# Pairing a minibinder with a dehydratase strand

How does a small protein hold on to a surface that mixes exposed backbone, oily side chains and acidic groups? Backbone needs aligned hydrogen-bond partners, hydrocarbon needs a close-fitting cover, and charges need water or a polar neighbor. That is the problem posed by this site on the 3-hydroxyacyl-[acyl-carrier-protein] dehydratase of Saccharothrix.

Target sequence: MLLIDRVTALTPGESVEAIKAVTYTEPWYRGSTGPDLAYPLPLLLESWNQAAAVLVLATWAAEEAADRPTTVRQVGVPMLGSYGDVTLGRPVTPGDTMVHTVRIDKAQSDTMVLSGRTCVNNNVTLTVDRGIVIRRPMELLVALRAPSAS

Starting minibinder, 74 residues: QKLLTMKEFIKAFNEALKEAKKENDDDDDDDGKLPFDMSRSVYYKDGKIVYTYNLTIKYKDGSPEPLTFTFTVN

In silico complex, binder last:
């Protein structure tokens, strides 16, 4: 579920850097007997997305604190991500450490435009030129969140 | 829409990517660009995080093909 090991830099409203070490003990490698140990593309994308979510949530939390320092907090959730212009570079394999970078290119209302990349040892493995994130209302978030108790 | 495990999602996603690359063979200058636009949403249901990925595969003739994957973690 969690595909980020550590956030190494975070500037709300601007950018984030996060890392994920890739090991062959991860669940999606179980039962793999072939020579192709490339990190699955959808998980590479999701790992980058989790770094992006950190930035977006931190940015919205910072905005809310500045505008409304009172009791009502409506951080929201990045409910929709749209990705165009995604480019793959070199494969990622166990033993690599992915470094994700994400930056906010535009922010307006409940929408952010993001871009960034994932690198391993200065080699680009993923480029996202246009990521679009839309904030959903808190009432939808409450309806979607399951209580922690049964 | 079938709820997948993460492993099932990875397999289905990779198969769709392979198919899109085969049927969209116009890219002699393959620079690694994905042959689709995509969107994703995440929500929390029944103590699980549920992901929905929507792909819009664009074929050479301009016909869009929507694919939807829903999967959970836990």
């Amino acid at each position: 579920m969690l595909l980020i090991d550590r956030v190494t830099a975070l500037t709300p409203g601007e950018s984030v850097e996060a890392i994920k070490a890739v090991t062959y003990t991860e669940p999606w490698y179980r039962g793999s007997t072939g020579p192709d140990l490339a990190y699955p593309l959808p998980l590479l994308l999701e790992s980058w997305n989790q770094a992006a979510a950190v930035l977006v949530l931190a940015t919205w939390a910072a905005e809310e604190a500045a505008d409304r320092p009172t009791t009502v907090r409506q951080v929201g959730v990045p409910m929709l991500g749209s990705y165009g212009d995604v480019t793959l570079g070199r494969p990622v394999t166990p033993g690599d450490t992915m470094v994700h970078t994400v930056r906010i290119d535009k922010a307006q209302s409940d929408t952010m435009v993001l871009s960034g990349r994932t690198c391993v040892n200065n080699n680009v493995t993923l480029t996202v030129d246009r990521g679009i994130v839309i904030r959903r209302p808190m009432e939808l978030l409450v309806a979607l969140r399951a209580p922690s108790a049964s | 829409q079938k709820l997948l495990t993460m492993k099932e999602f990875i397999k289905a996603f990779n198969e769709a990517l392979k198919e899109a690359k085969k049927e969209n063979d116009d890219d002699d200058d393959d620079d690694g660009k994905l042959p689709f636009d995509m969107s994703r949403s995440v929500y929390y249901k029944d103590g699980k995080i549920v992901y929905t990925y929507n792909l819009t595969i664009k074929y050479k003739d301009g016909s869009p093909e929507p694919l939807t994957f829903t999967f959970t973690v836990n």

All structures and outcomes here come from model predictions, and none is an experimental measurement.

The binder's first strand runs along the target from G81 to V86, while its first helix covers target P40 to L43. Each mutant is compared with the parent sequence, meaning the best design up to that point.

## The first strand and its neighbors

What happens when R40Q and S41V in the binder's first strand join Y51K in its second? Predicted affinity decreases sharply. In the parent sequence, R40 forms a salt bridge with target E46, lies against N49 and Y83, and hydrogen-bonds through its backbone to G81. Binder Y51 also touches E46, while S41 only grazes target M79 and L80. Neutral glutamine cannot keep the charge pairing, a possible cause, but the mutant has no reliable pose to inspect.

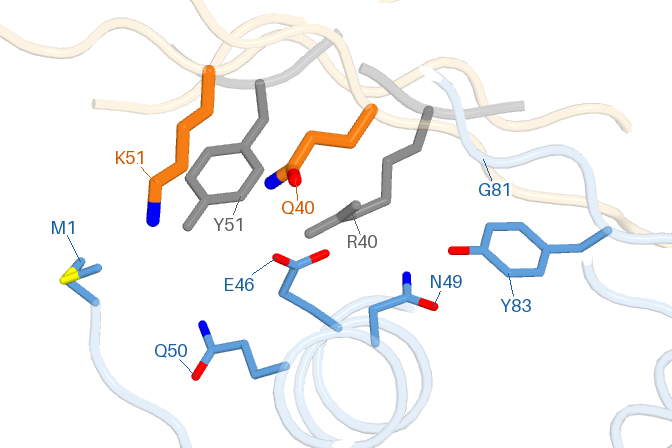
R40Q and Y51K, laid onto the earlier pose near target E46, N49 and Y83, with old side chains gray, new ones orange and target residues blue. In every panel, a dashed line is a polar contact in that particular model; the text goes by what most predictions agree on, which may be fewer bonds.

How does R40E fare alongside K7R in the helix and G32L in the loop before the strand? Computed binding goes down, and the binder's placement becomes uncertain. Glutamate would put a negative charge beside target E46. The other mutations may matter too, since binder K7 meets target W28 and the backbone of R30, and G32 makes a backbone hydrogen bond with target L88.

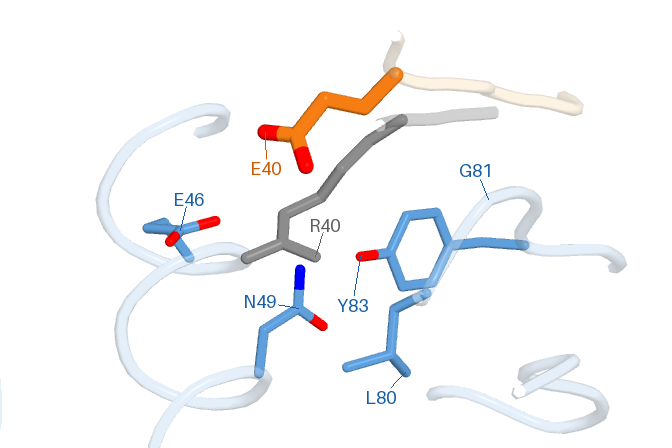
R40E beside target E46, N49, G81 and Y83.

And R40P, with M6E in the helix and Y44V in the strand? The combination is predicted to diminish binding greatly. Proline lacks the amide hydrogen used in strand pairing, and glutamate brings charge to where M6 rests on target W28 and L43. Binder Y44 has no lasting contact to lose. With no dependable pose, these remain possible explanations.

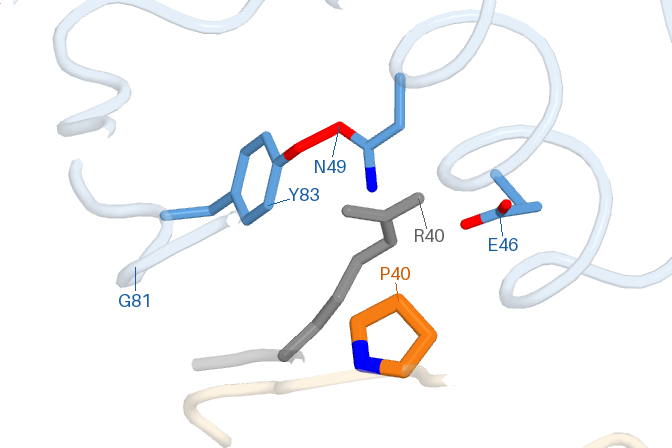
R40P near target E46, N49, G81 and Y83.

What about R40L together with the loop mutation K33T? This mutant is far inferior by the score and finds no convincing pose. It gives up both the R40 salt bridge to target E46 and the K33 salt bridge to target D85, and their separate costs cannot be told apart.

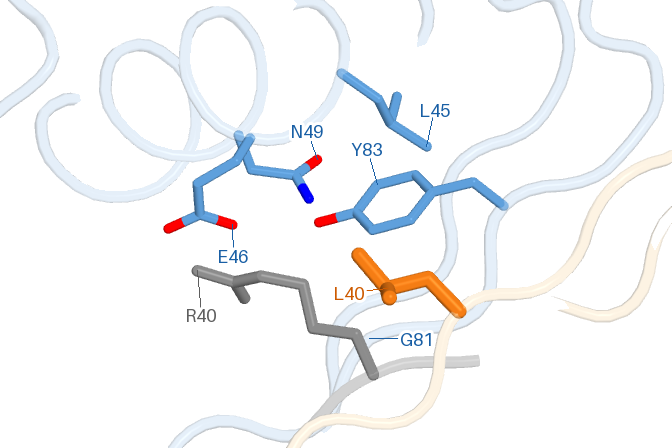
R40L among target L45, E46, N49 and Y83.

What do D31Y in the loop and V73E near the C-terminus do? Predicted affinity increases, and both are carried forward. Binder D31 only brushed target T87, and Y31 is similarly peripheral, beside L88 and G89. E73 keeps valine's contact with target M1 and adds a hydrogen bond to its backbone, while binder S39 eases away from target S82. The new bond may help, as may removing an acid from a very acidic loop.

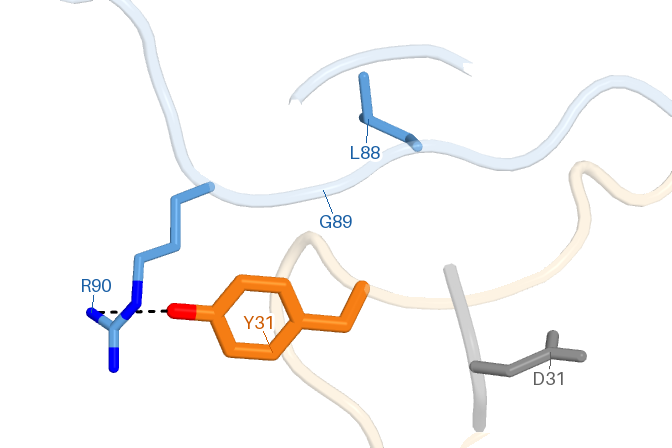
D31Y near target L88, G89 and R90, with the old binder laid onto the new pose.

In this new parent sequence, how do Y31F and R40L fare? Computed binding goes down steeply, leaving no trustworthy pose. Y31F removes only a hydroxyl at the rim of the interface. R40L removes the salt bridge to target E46, which looks like the larger disturbance.

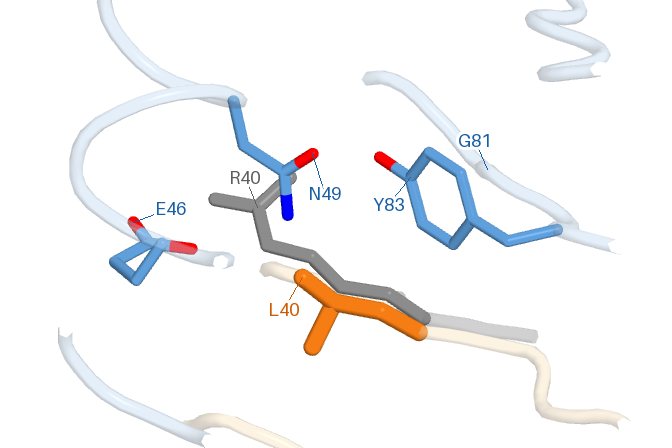
R40L with target E46, N49, G81 and Y83.

Does the picture change when S39I accompanies K33T and R40L? Predicted affinity again decreases a great deal. Binder S39 makes only glancing contact with target G81 and S82. Isoleucine generally suits strands, but this mutant, lacking the salt bridges to target D85 and E46, cannot be placed reliably.

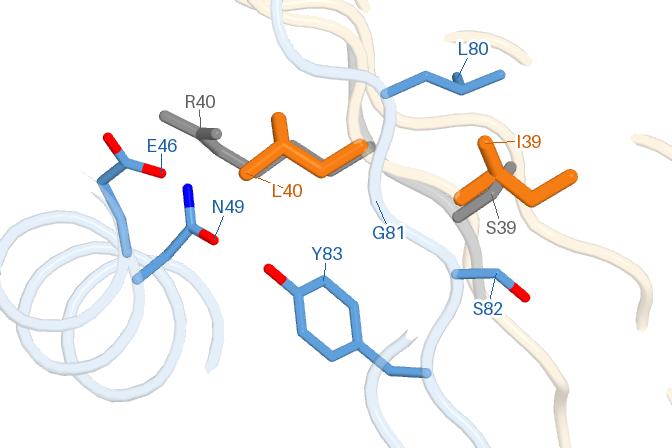
R40L and S39I near target E46, G81, S82 and Y83.

What if R40L comes with K7D and the second-strand mutation I49L? The result is far inferior by the score, with an unresolved pose. Binder I49 has no persistent target contact, and short, acidic D7 is unlikely to reproduce lysine's hydrogen bond to the target R30 backbone. The recurrence of R40L suggests a cost in this arrangement, although it is never tested alone.

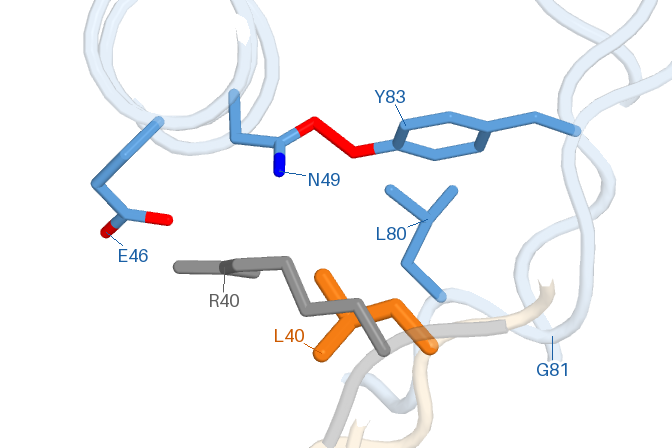
R40L near target E46, N49, L80 and Y83.

## The loop and the helix face

How does the binder respond to G32P in the loop and P35T in the strand? The pair is predicted to diminish binding severely, and no clear pose emerges. Binder G32 shares a backbone hydrogen bond with target L88, whereas P35 makes no regular contact. Moving a proline changes where the chain can bend and donate hydrogen bonds, which may upset the pairing in this parent sequence.

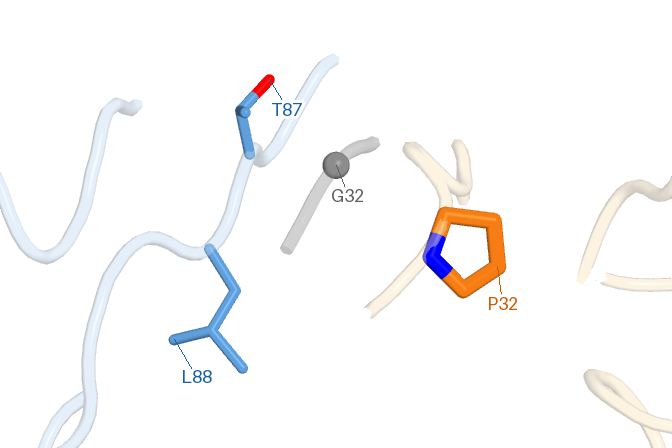
G32P near target T87 and L88, with the mutant laid onto the earlier pose.

What comes of F13M in the helix, combined with Y31Q and Y51F? Computed binding goes down. Binder F13 covers target L41, P42 and L45, but methionine reaches only P42, and binder I10 loses its own contact with that proline. F51 no longer holds target M1 and E46 as tyrosine did, while Q31 merely skims target T87. Thinner packing in several places is a plausible cause.

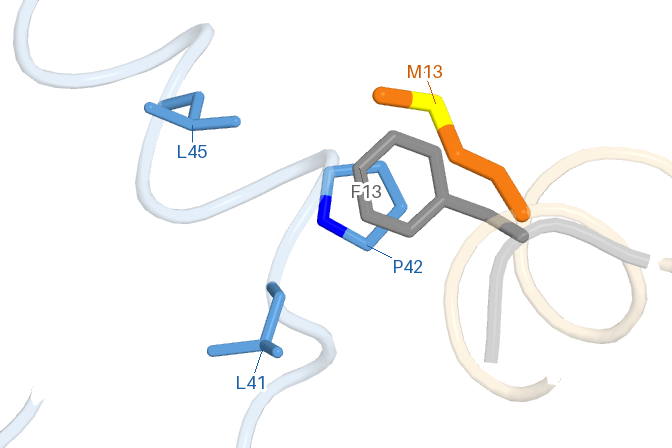
F13M beside target L41, P42 and L45.

How about F13L paired with P35T? Predicted affinity decreases markedly. Leucine is smaller than the ring that spans target L41, P42 and L45, and threonine frees a backbone that proline held rigid. Without a credible pose, neither effect can be singled out.

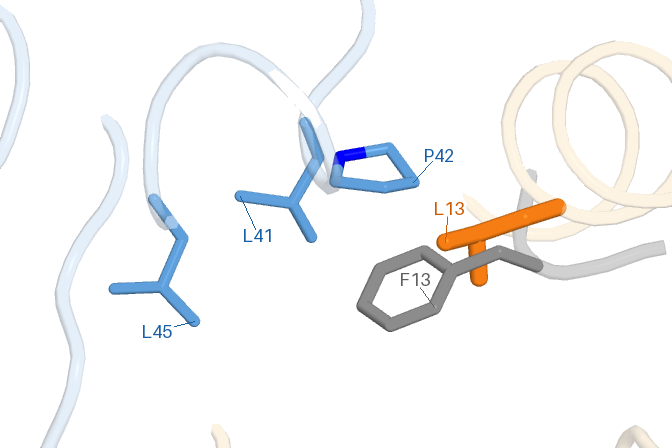
F13L near target L41, P42 and L45.

What happens when K7D, K33T and P35T are combined? Computed binding goes up, and this mutant becomes the parent sequence. The binder shifts on the target. D7 lets go of the target R30 backbone, and T33 trades the D85 salt bridge for a light touch on T87 and L88. T35 now lies against target D85 and hydrogen-bonds to T87, a fitting role for a strand-friendly residue with a hydroxyl.

The helix moves too. Binder M6 leaves target M1, W28 and L43, but N14 hydrogen-bonds to the target L41 backbone, L17 settles against L41, and K18 pairs with target D36. Each of these mutations has appeared in a poorer mutant, so the gain seems to depend on the combination and its new pose.

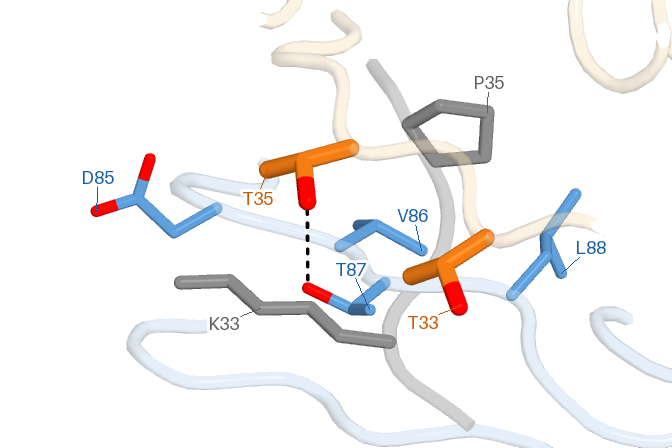
K33T and P35T along target D85 to L88, with the old binder laid onto the new pose.

## Along the strand and back to the helix

From here, what do G32P, R40I and Y44F do? Together they are predicted to boost binding, and all are kept. I40 gives up arginine's salt bridge to target E46 and its hydrogen bond to the L80 backbone, yet preserves the backbone pairing with G81. Branched isoleucine favors strand geometry, which may compensate. The salt bridge is thus dispensable in this setting, though the earlier replacements were tried in a different pose.

Binder G32 had already lost its hydrogen bond to target L88, so P32 may now be easier to accommodate, and it stays at the fringe. F44 retains tyrosine's contact with target L144 but not R145, and binder N14 gains packing on target P42.

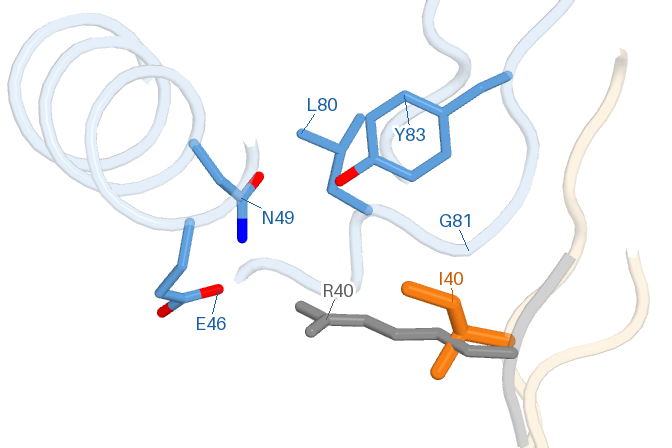
R40I near target E46, L80, G81 and Y83.

How do I10L and L17Q in the helix fare with L34Y in the strand? The mutant is far inferior by the score, and its position is undetermined. Binder I10 touches target P42, L17 lies against L41 and L88, and L34 pairs with the L88 backbone. Polar glutamine between the target's leucines is a likely liability, though the reshaped side chains at 10 and 34 could contribute.

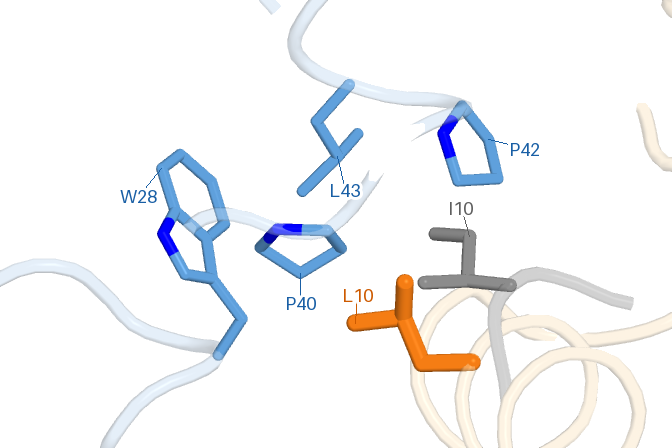
I10L near target W28, P40, P42 and L43.

What of N14I, L17E and F36Y? Computed binding goes down by a wide margin, with no settled pose. Isoleucine cannot make the side-chain hydrogen bond that N14 appears to offer the target L41 backbone. Glutamate brings charge to the leucine patch, and tyrosine adds a hydroxyl where binder F36 covers target V86 and L88. All of these could mismatch the local polarity.

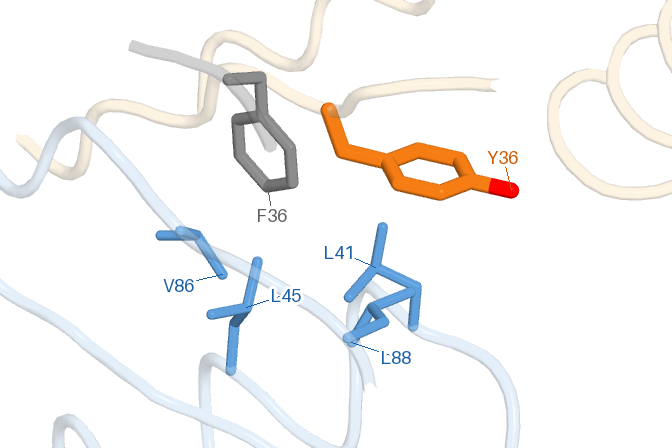
F36Y among target L41, L45, V86 and L88.

And P32M in the loop, with D37P and K58I in the strands? Predicted affinity decreases strongly, and the model cannot place the binder with confidence. Binder P32 is peripheral, but D37 hydrogen-bonds to the backbone of target D85, and K58 forms a salt bridge with that residue. Proline would remove the like-charge repulsion between D37 and D85, but probably distorts the strand, while isoleucine forfeits the salt bridge.

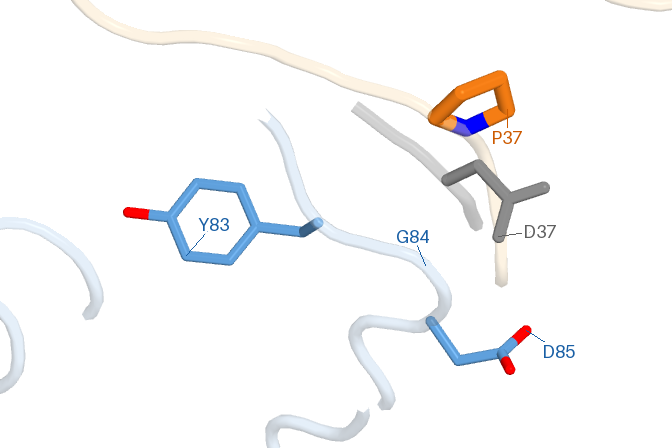
D37P beside target Y83, G84 and D85.

What happens when F13L is paired with K18T, further along the helix? This mutant is superior by the score and becomes the parent sequence. In the shifted pose F13 covers only target P42, and leucine keeps that contact, which may explain why the smaller residue is now acceptable. T18 loses the salt bridge to target D36 and just grazes L41. Binder K21 gains contact with target L88, while I10 leaves P42. These exchanges do not clearly explain the improvement.

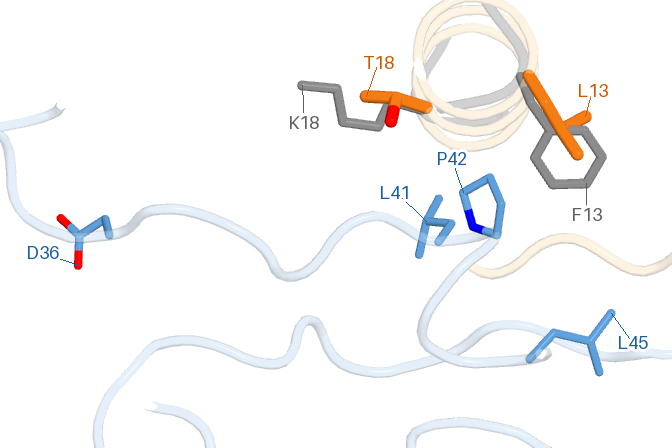
F13L and K18T near target D36, L41, P42 and L45.

## The interface as a whole

That last mutant is the best overall, with a confidently modelled interface and far better predicted binding than the start. It carries K7D, F13L, K18T, D31Y, G32P, K33T, P35T, R40I, Y44F and V73E.

Final sequence: QKLLTMDEFIKALNEALTEAKKENDDDDDDYPTLTFDMSISVYFKDGKIVYTYNLTIKYKDGSPEPLTFTFTEN

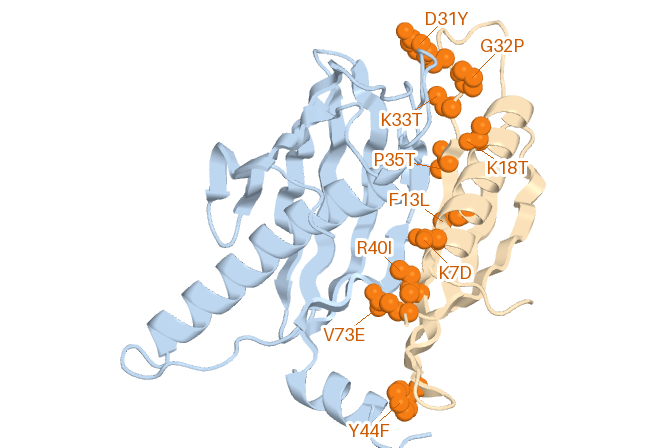
The whole final complex, with the target pale blue, the binder pale orange and side chains that differ from the start as orange spheres.

The predictions favor a continuous binder strand, with L34, F36, M38 and I40 pairing backbone to backbone with target L88, V86, Y83 and G81. Its side chains are largely nonpolar: F36 covers target V86 and L88, M38 meets L45 and Y83, V42 meets M79, and F44 meets L144. Polar groups suit the region around target D85 and T87, where the binder supplies threonine at 35 and a positive charge at 58.

On the helix, they favor hydrophobic residues at binder positions 10, 13 and 17 against target L43, P42, L41 and L88, with a hydrogen-bonding residue at 14 for the L41 backbone. At the rim, binder K21 reaches target L88 and G89, and Y31 rests on R90 and P91.

Judging from mutants with several changes at once, the predictions disfavor proline at 37 or 40 within the paired strand, polar replacements for L17, and an acid facing target E46. Salt bridges to target E46 and D36 can be spared in the final arrangement, where backbone pairing and fitted nonpolar surfaces appear to carry the interface.